Interviewer: What surface of the target does the binder cover?

Designer: A patch of strands and loops, mixing hydrophobic and acidic side chains, on a bacterial Imm33-like domain-containing protein. The structures and outcomes here are all model predictions, untested by experiment.

Interviewer: The target sequence is: MDRTQKVYVCIHVYEHKHPVKLVVHEDGDWMFLCGELHDDNPDNYKAIGVGHLLDWDPSLSEVLDLENNYEAERTGINSKWMRTNLLSSN

The starting nanobody, numbered sequentially along its chain, is: QVQLQESGGGLVQAGGSLRLSCAKSGRSSRRYSVGWFRQAPGKEREFVAAIGRYRGRTNYADSVKGRFTILRDKGMNTAYLQMNSLEPEDTAVYYCAASRRATRDPEEYLFWGQGTQVTVSS

In silico complex, binder last:
Amino acid sequence: MDRTQKVYVCIHVYEHKHPVKLVVHEDGDWMFLCGELHDDNPDNYKAIGVGHLLDWDPSLSEVLDLENNYEAERTGINSKWMRTNLLSSN
Amino acid sequence: QVQLQESGGGLVQAGGSLRLSCAKSGRSSRRYSVGWFRQAPGKEREFVAAIGRYRGRTNYADSVKGRFTILRDKGMNTAYLQMNSLEPEDTAVYYCAASRRATRDPEEYLFWGQGTQVTVSS
């Protein structure tokens, strides 16, 4: 994944208030989220170059190979990622 | 796993408005996108609208653009279909459905509600 590739982040990650705990790769879009609930207001999300996220939290490199239509979640910054296929019924 | 219950259907005059609700429950229900479909008597089920889980990405059938709005609450447990400027052609049973993706394809939807009747009279 190129460092200049634009990804979405929630406002809590953008403002450095919460670590990334949920990564979504869906329909070609990448989202890096704190895992808190957000309403649909576009102001709760920002687009940035993924390199900024990697500078802040190098552990995010572990999920940059996440396949399209998957998400990855962890309970905290030192926990392992659990991946879920977004197309599976099971 | 995910259970869906529609409400808010009924009889309304042409030009009127109606708001449907779709309550989601069950384990991990917040990780599912919601789509609305409808089926009139003698017709195939057709896509109406869908909303993604994040960023509020929405998708509408051409026949309802500008008249219908899909929304959801902050808790992500309830989705709504606001239907304005209703026409007799909108008469159908409306179904909400859940999928990992907000898609027009009914085959990608894993869980379905039982439907709610909307009848638009002239």
């Amino acid at each position: 994944m190129d460092r200049t590739q634009k990804v979405y982040v929630c406002i809590h990650v953008y403002e450095h208030k919460h670590p990334v705990k949920l990564v979504v790769h869906e329909d070609g879009d990448w989202m890096f989220l704190c895992g808190e609930l957000h309403d649909d207001n576009p102001d709760n999300y920002k687009a940035i170059g993924v390199g900024h996220l990697l500078d802040w939290d190098p552990s995010l490199s572990e999920v940059l190979d996440l396949e399209n239509n998957y998400e990855a979640e962890r309970t905290g910054i030192n926990s392992k990622w659990m991946r879920t296929n977004l197309l599976s019924s099971n | 796993q995910v259970q869906l219950q529609e409400s808010g259907g009924g009889l309304v005059q042409a030009g009127g408005s109606l708001r449907l609700s779709c309550a989601k429950s069950g384990r991990s229900s917040r990780r599912y996108s919601v789509g609305w479909f409808r089926q009139a008597p003698g017709k195939e089920r057709e896509f109406v609208a869908a909303i993604g889980r994040y960023r509020g990405r929405t998708n509408y059938a051409d026949s309802v653009k500008g008249r219908f709005t899909i929304l959801r609450d902050k808790g992500m447990n309830t989705a709504y279909l606001q239907m304005n400027s209703l026409e007799p052609e909108d008469t159908a049973v409306y179904y909400c459905a859940a999928s990992r993706r907000a898609t027009r394809d009914p085959e990608e939807y894993l869980f379905w509600g039982q439907g709610t009747q909307v009848t638009v009279s002239s």

In CDR2, the binder's Tyr54 rests on target Leu22, Val24, Met31 and Leu33. What does Y54D do to complex formation?

Designer: It is predicted to be disfavoured, with no reliable pose. The swap probably costs binding by putting a short, charged group against a hydrophobic patch.

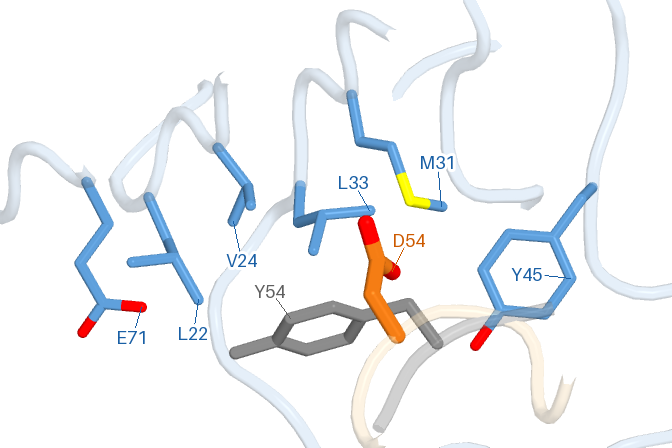
Y54D overlaid on the earlier pose near target Leu22, Val24, Met31 and Leu33, with the old side chain gray, the new one orange and target residues blue. The close-ups each come from a single predicted structure, whose polar contacts are dashed; the text counts only contacts that most of the models share.

Interviewer: Y54F/P106I changes that tyrosine and CDR3's Pro106, which has no steady target contact. Tighter or looser?

Designer: Tighter, the model suggests, so this becomes the baseline. Phe54 keeps the same partners, Ile106 makes no lasting contact, and binder Arg55 leaves target Met31. Losing the hydroxyl may suit the greasy patch, but neither swap can be credited alone.

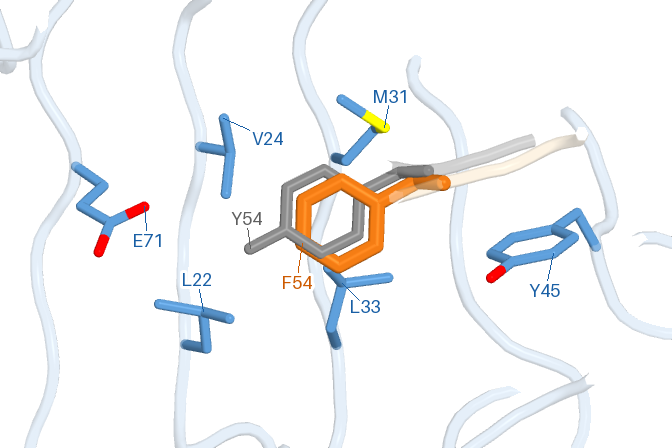
Y54F beside target Leu22, Val24, Met31 and Leu33.

Interviewer: CDR1's Arg30 lies against target Leu37, and CDR2's Gly56 hydrogen-bonds through its backbone to target Asp40. Does R30K/G56E impair binding?

Designer: Yes, in the prediction. Lys30 loses Leu37. Glu56 keeps the backbone bond and touches target Pro42, but brings negative charge close to Asp40. Either the lost packing or the repulsion could matter.

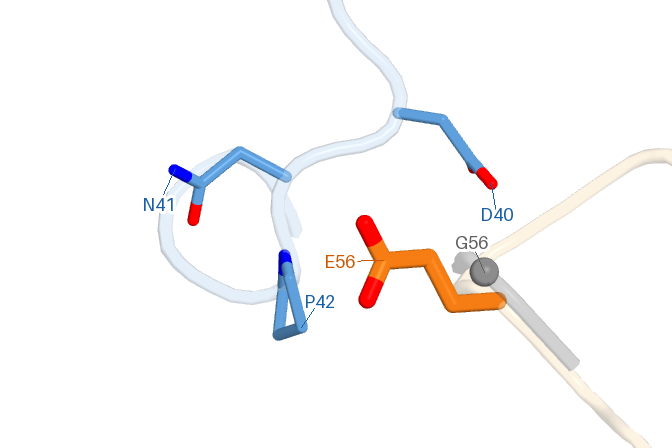
G56E beside target Asp40, Asn41 and Pro42.

Interviewer: In CDR3, Arg101 forms a salt bridge with target Asp27 and packs against Glu26 and Leu87, while Leu110 touches target Ser89. Is R101N/L110T better, worse or a tie?

Designer: Far worse, as modelled, with no dependable placement. Asparagine lacks the charge and reach for that bridge, though the smaller Thr110 may contribute.

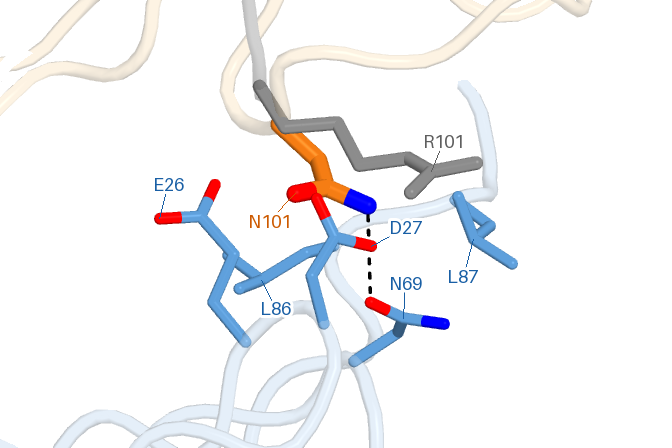
R101N with target Glu26, Asp27 and Leu87.

Interviewer: Binder Phe54 covers the hydrophobic patch, and Arg55 hydrogen-bonds to target Tyr8 while lying against it and Tyr45. How does F54H/R55Y affect complex formation?

Designer: The prediction disfavours it and leaves the pose uncertain. Histidine may be too polar for the patch, but the arginine goes too, so the cause is unresolved.

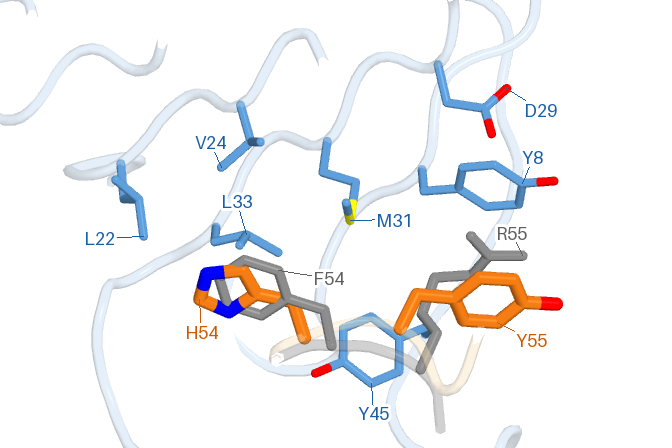
F54H/R55Y among target Tyr8, Leu22, Met31, Leu33 and Tyr45.

Interviewer: CDR2's Arg53 forms a salt bridge with target Glu71. Does R53S tighten or loosen binding?

Designer: It is predicted to loosen it greatly, and no trustworthy pose emerges. As this is a lone swap, the charge pairing is likely a major anchor.

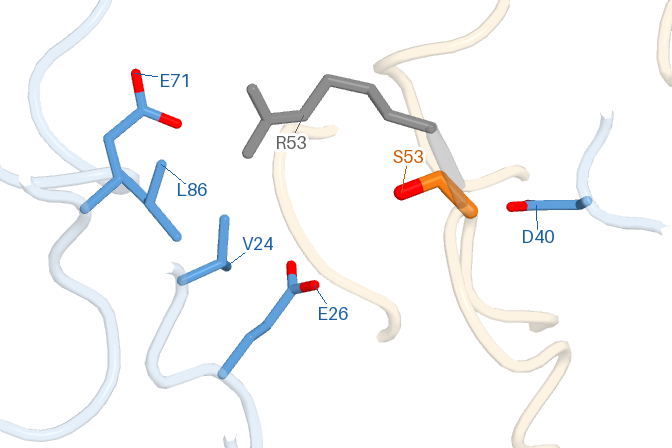
R53S near target Glu26 and Glu71.

Interviewer: Does R55I, at the binder arginine against target Tyr8 and Tyr45, impair binding?

Designer: Yes, computed binding suffers. Ile55 still touches both rings, and framework Arg72 gains packing on target Asp40, but the hydrogen bond to Tyr8 is gone. Packing alone seems insufficient.

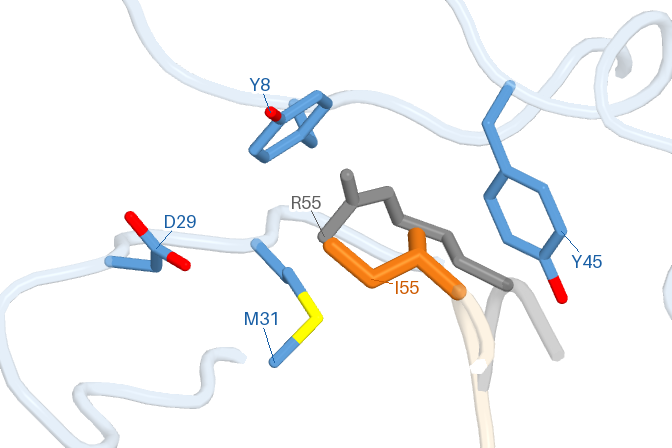
R55I beside target Tyr8 and Tyr45.

Interviewer: Y32I/R55K replaces that same arginine and CDR1's Tyr32, which has no stable target contact. How would you tag it?

Designer: Predicted worse, without a convincing pose. Lysine keeps the charge but may not reproduce arginine's flat, hydrogen-bonding tip. Tyr32 could also be supporting its own loop.

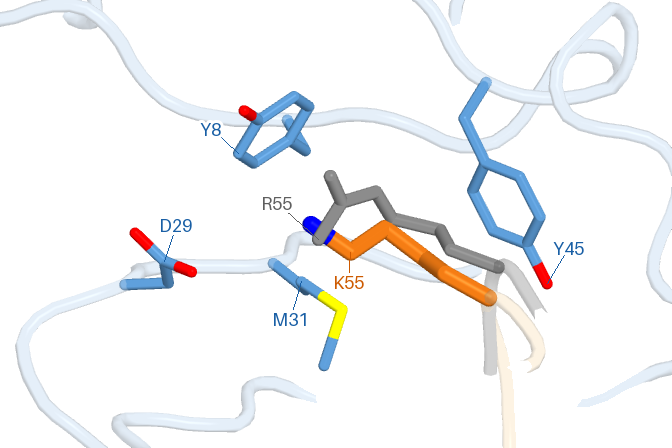
R55K near target Tyr8, Asp29 and Tyr45.

Interviewer: R55N/G56N changes the binder's contact with target Tyr8 and Tyr45, plus the glycine bonded to target Asp40. What happens to complex formation?

Designer: It is predicted to be strongly disfavoured, with no clear docking arrangement. Asn55 may fall short of Tyr8, and replacing glycine may strain the loop.

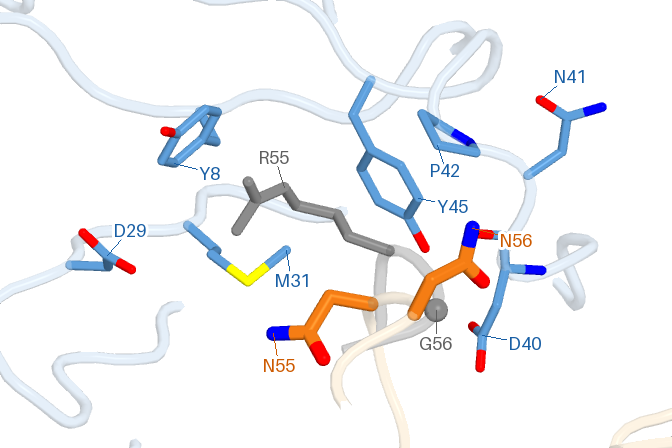
R55N/G56N with target Tyr8, Asp40 and Tyr45.

Interviewer: And R55Y alone, in place of the arginine bonded to target Tyr8: tighter or looser?

Designer: Looser, by the look of the model. Tyr55 leaves Tyr8 and lies against target Asp40, Asn41, Pro42 and Tyr45, while binder Arg72 also settles on Asp40. The new packing apparently cannot replace what arginine provides.

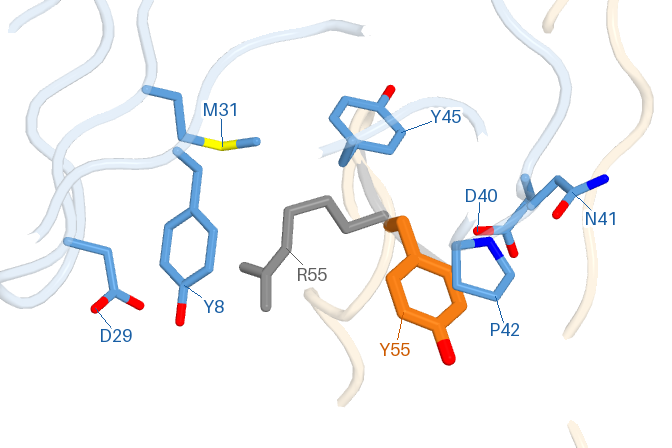
R55Y with target Tyr8, Asp40, Asn41, Pro42 and Tyr45.

Interviewer: Does R30K by itself impair binding, given that binder Arg30 leans on target Leu37?

Designer: Yes, it is expected to. Lys30 holds no steady contact. The charge is unchanged, which suggests that packing on the leucine is what counts.

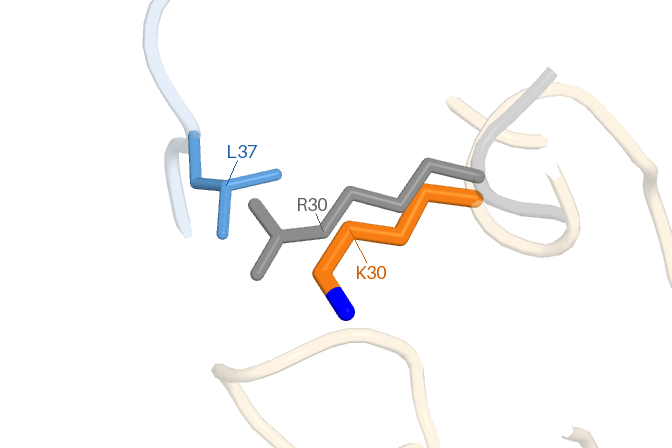
R30K near target Leu37.

Interviewer: R53L/L110I swaps the binder residues that pair with target Glu71 and touch target Ser89. Better, worse or tie?

Designer: Far worse by prediction, and the binder cannot be placed with confidence. That fits the loss of the salt bridge, as with serine, although Ile110's share is unknown.

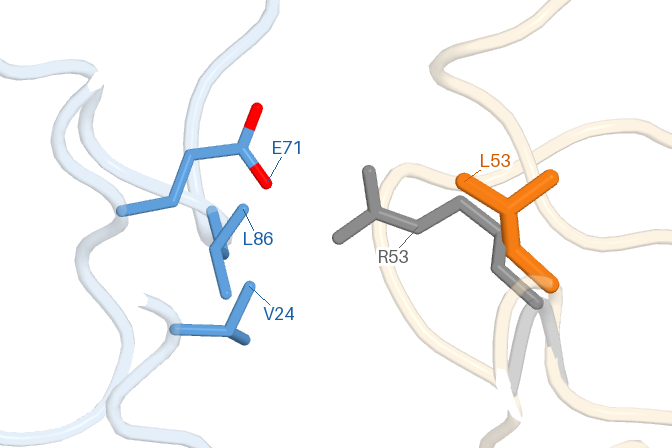
R53L overlaid on the earlier pose near target Val24, Glu71 and Leu86.

Interviewer: CDR3's Thr103 has no consistent target contact. What does T103R do to complex formation?

Designer: It is predicted to leave it about the same, so the baseline stands. Arg103 bridges to target Asp27, and binder Arg101 adds a hydrogen bond to target Asn69 and packing on Leu86. The contacts don't explain why no gain follows.

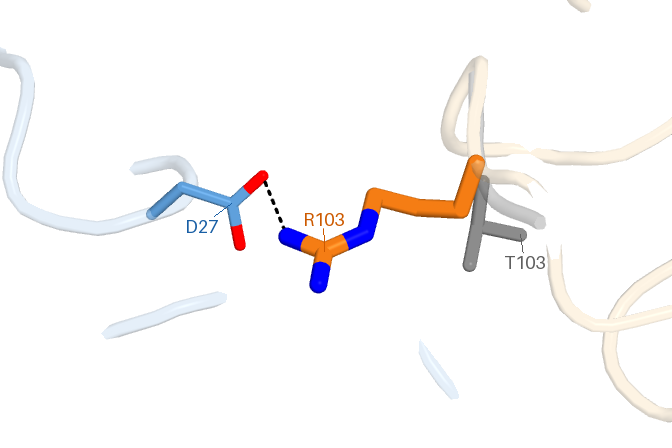
T103R beside target Asp27.

Interviewer: With R30F, at the binder position touching target Leu37, is binding tightened or loosened?

Designer: Tightened, the model indicates, and this mutant is the new baseline. Phe30 covers target Glu36 as well as Leu37. Binder Arg31 now meets target Leu22, Arg53 adds a bridge to Glu26, and Arg72 packs against Asp40. A broad nonpolar ring may seat the whole binder better.

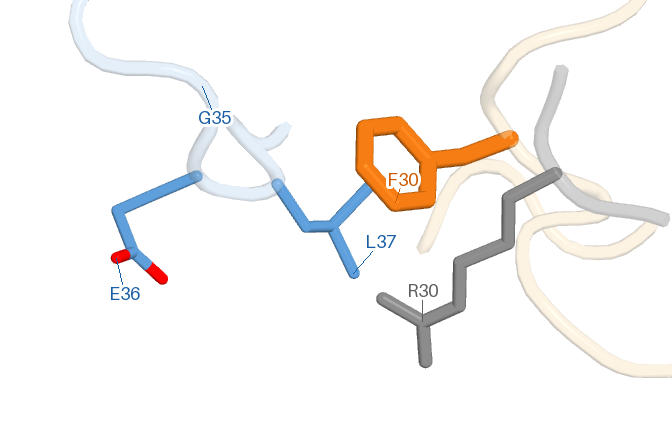
R30F beside target Gly35, Glu36 and Leu37.

Interviewer: CDR1's Arg31 touches target Leu22 and forms salt bridges with Glu71 and Glu73. Does R31Y impair binding?

Designer: Yes, severely in the prediction, with no credible pose. Tyrosine offers bulk but no positive charge for those glutamates, which is the likely problem.

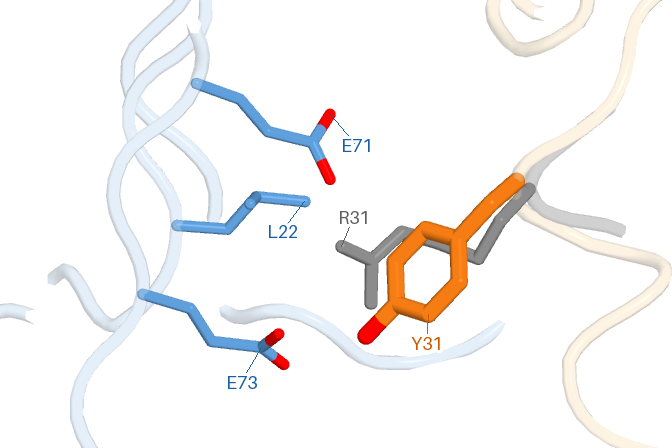
R31Y overlaid on the earlier pose near target Leu22, Glu71 and Glu73.

Interviewer: How would you tag R31H, at the same arginine facing those target glutamates?

Designer: Far worse as computed, and again the placement is unreliable. Histidine is shorter and mostly neutral, so it probably cannot sustain the bridges either.

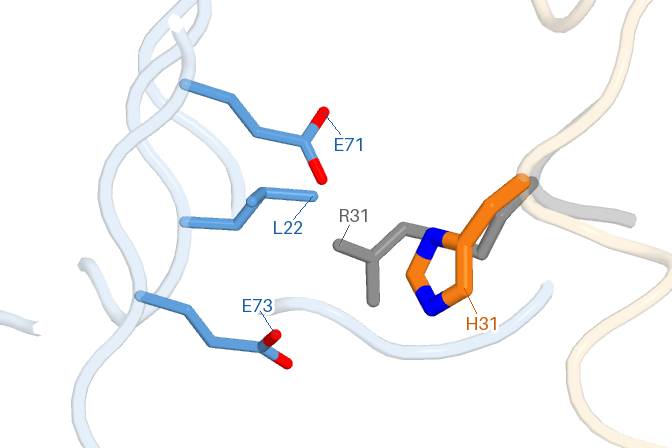
R31H overlaid on the earlier pose near target Leu22, Glu71 and Glu73.

Interviewer: Binder Phe30 sits on target Glu36 and Leu37. What does F30H mean for complex formation?

Designer: It is predicted to be heavily disfavoured. His30 only grazes Leu37. Binder Arg31 loses target Leu22, framework Lys74 loses its backbone hydrogen bond with Asp40, and Met76 comes off Asp39. A smaller, more polar ring seems unable to hold this side in place.

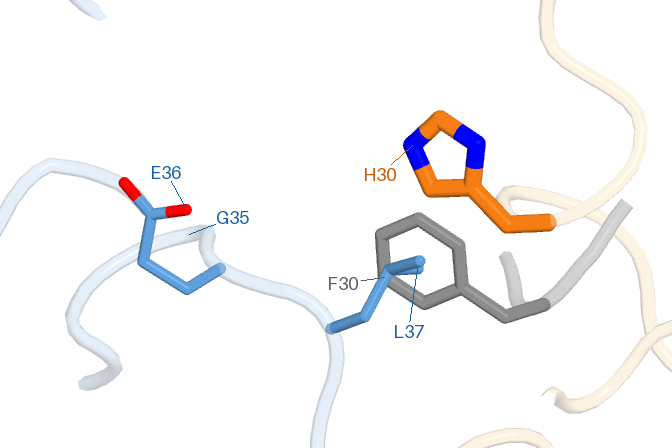
F30H beside target Gly35, Glu36 and Leu37.

Interviewer: Binder Arg53 now bridges to target Glu26 and Glu71, and Phe54 contacts Met31, Leu33 and Tyr45. Is R53D/F54I tighter or looser?

Designer: Much looser, according to the model, which finds no secure pose. Aspartate would face like charges, and isoleucine gives up the flat ring. Their effects can't be separated.

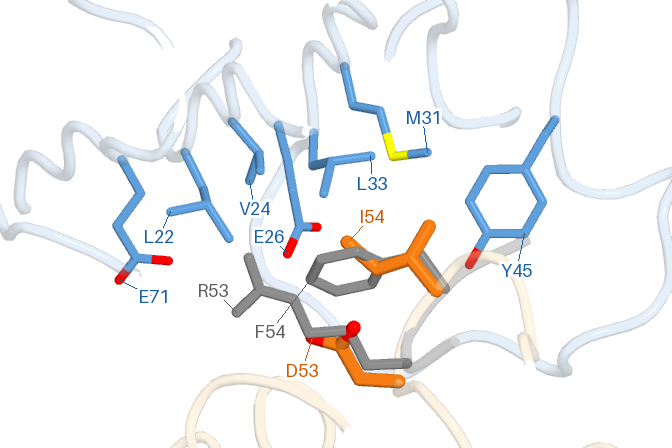
R53D/F54I with target Glu26, Met31, Leu33, Tyr45 and Glu71.

Interviewer: CDR2's Gly52 makes no steady contact with the target. Does G52S impair binding?

Designer: No, it improves predicted binding and is carried forward. Ser52 has no steady contact either, so the interface doesn't explain this. It might stiffen the loop bearing Arg53, Phe54 and Arg55.

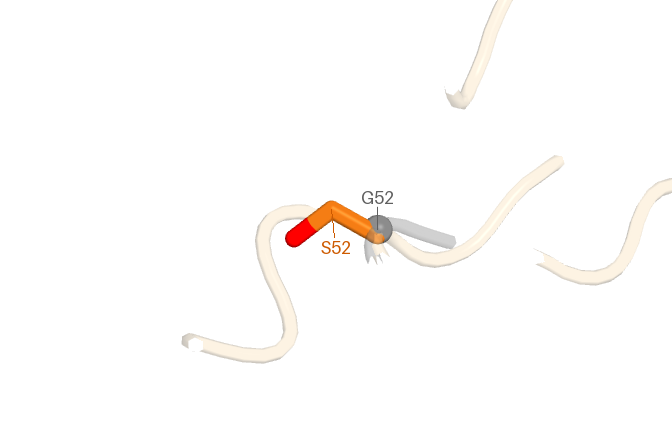
G52S, with no target residue close enough to be drawn.

Interviewer: Which design comes out best overall?

Designer: That last mutant, R30F/G52S/Y54F/P106I relative to the start. It is predicted to be far better than the starting nanobody, with a confidently modelled interface.

Its sequence is: QVQLQESGGGLVQAGGSLRLSCAKSGRSSFRYSVGWFRQAPGKEREFVAAISRFRGRTNYADSVKGRFTILRDKGMNTAYLQMNSLEPEDTAVYYCAASRRATRDIEEYLFWGQGTQVTVSS

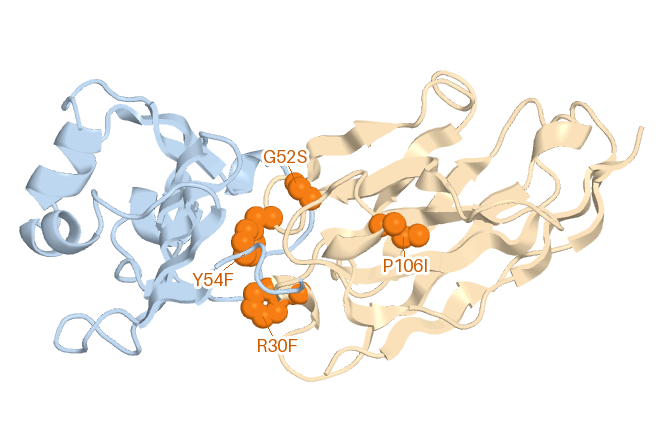
The whole final complex, with the target pale blue, the binder pale orange and side chains that differ from the start as orange spheres.

Interviewer: So what does this target want from a binder?

Designer: The predictions favour arginines facing its acids: binder Arg31 for target Glu71 and Glu73, Arg53 for Glu26 and Glu71, and probably Arg101 for Asp27, though that one changes only in a pair. Binder position 55 also prefers arginine, which in the final model hydrogen-bonds to target Tyr8 and bridges to Asp29.

They also favour nonpolar rings: binder Phe30 on target Glu36 and Leu37, and Phe54 on Leu22, Met31, Leu33 and Tyr45. Serine is preferred to glycine at binder position 52. Framework Arg72, Lys74 and Met76 lie along the target loop around Asp39 and Asp40, but their preferences are unexplored.

The predictions argue against replacing the anchoring arginines, putting lysine or histidine at position 30, or placing acids against the hydrophobic patch or near the target's own acids. An extra salt bridge does not guarantee a gain.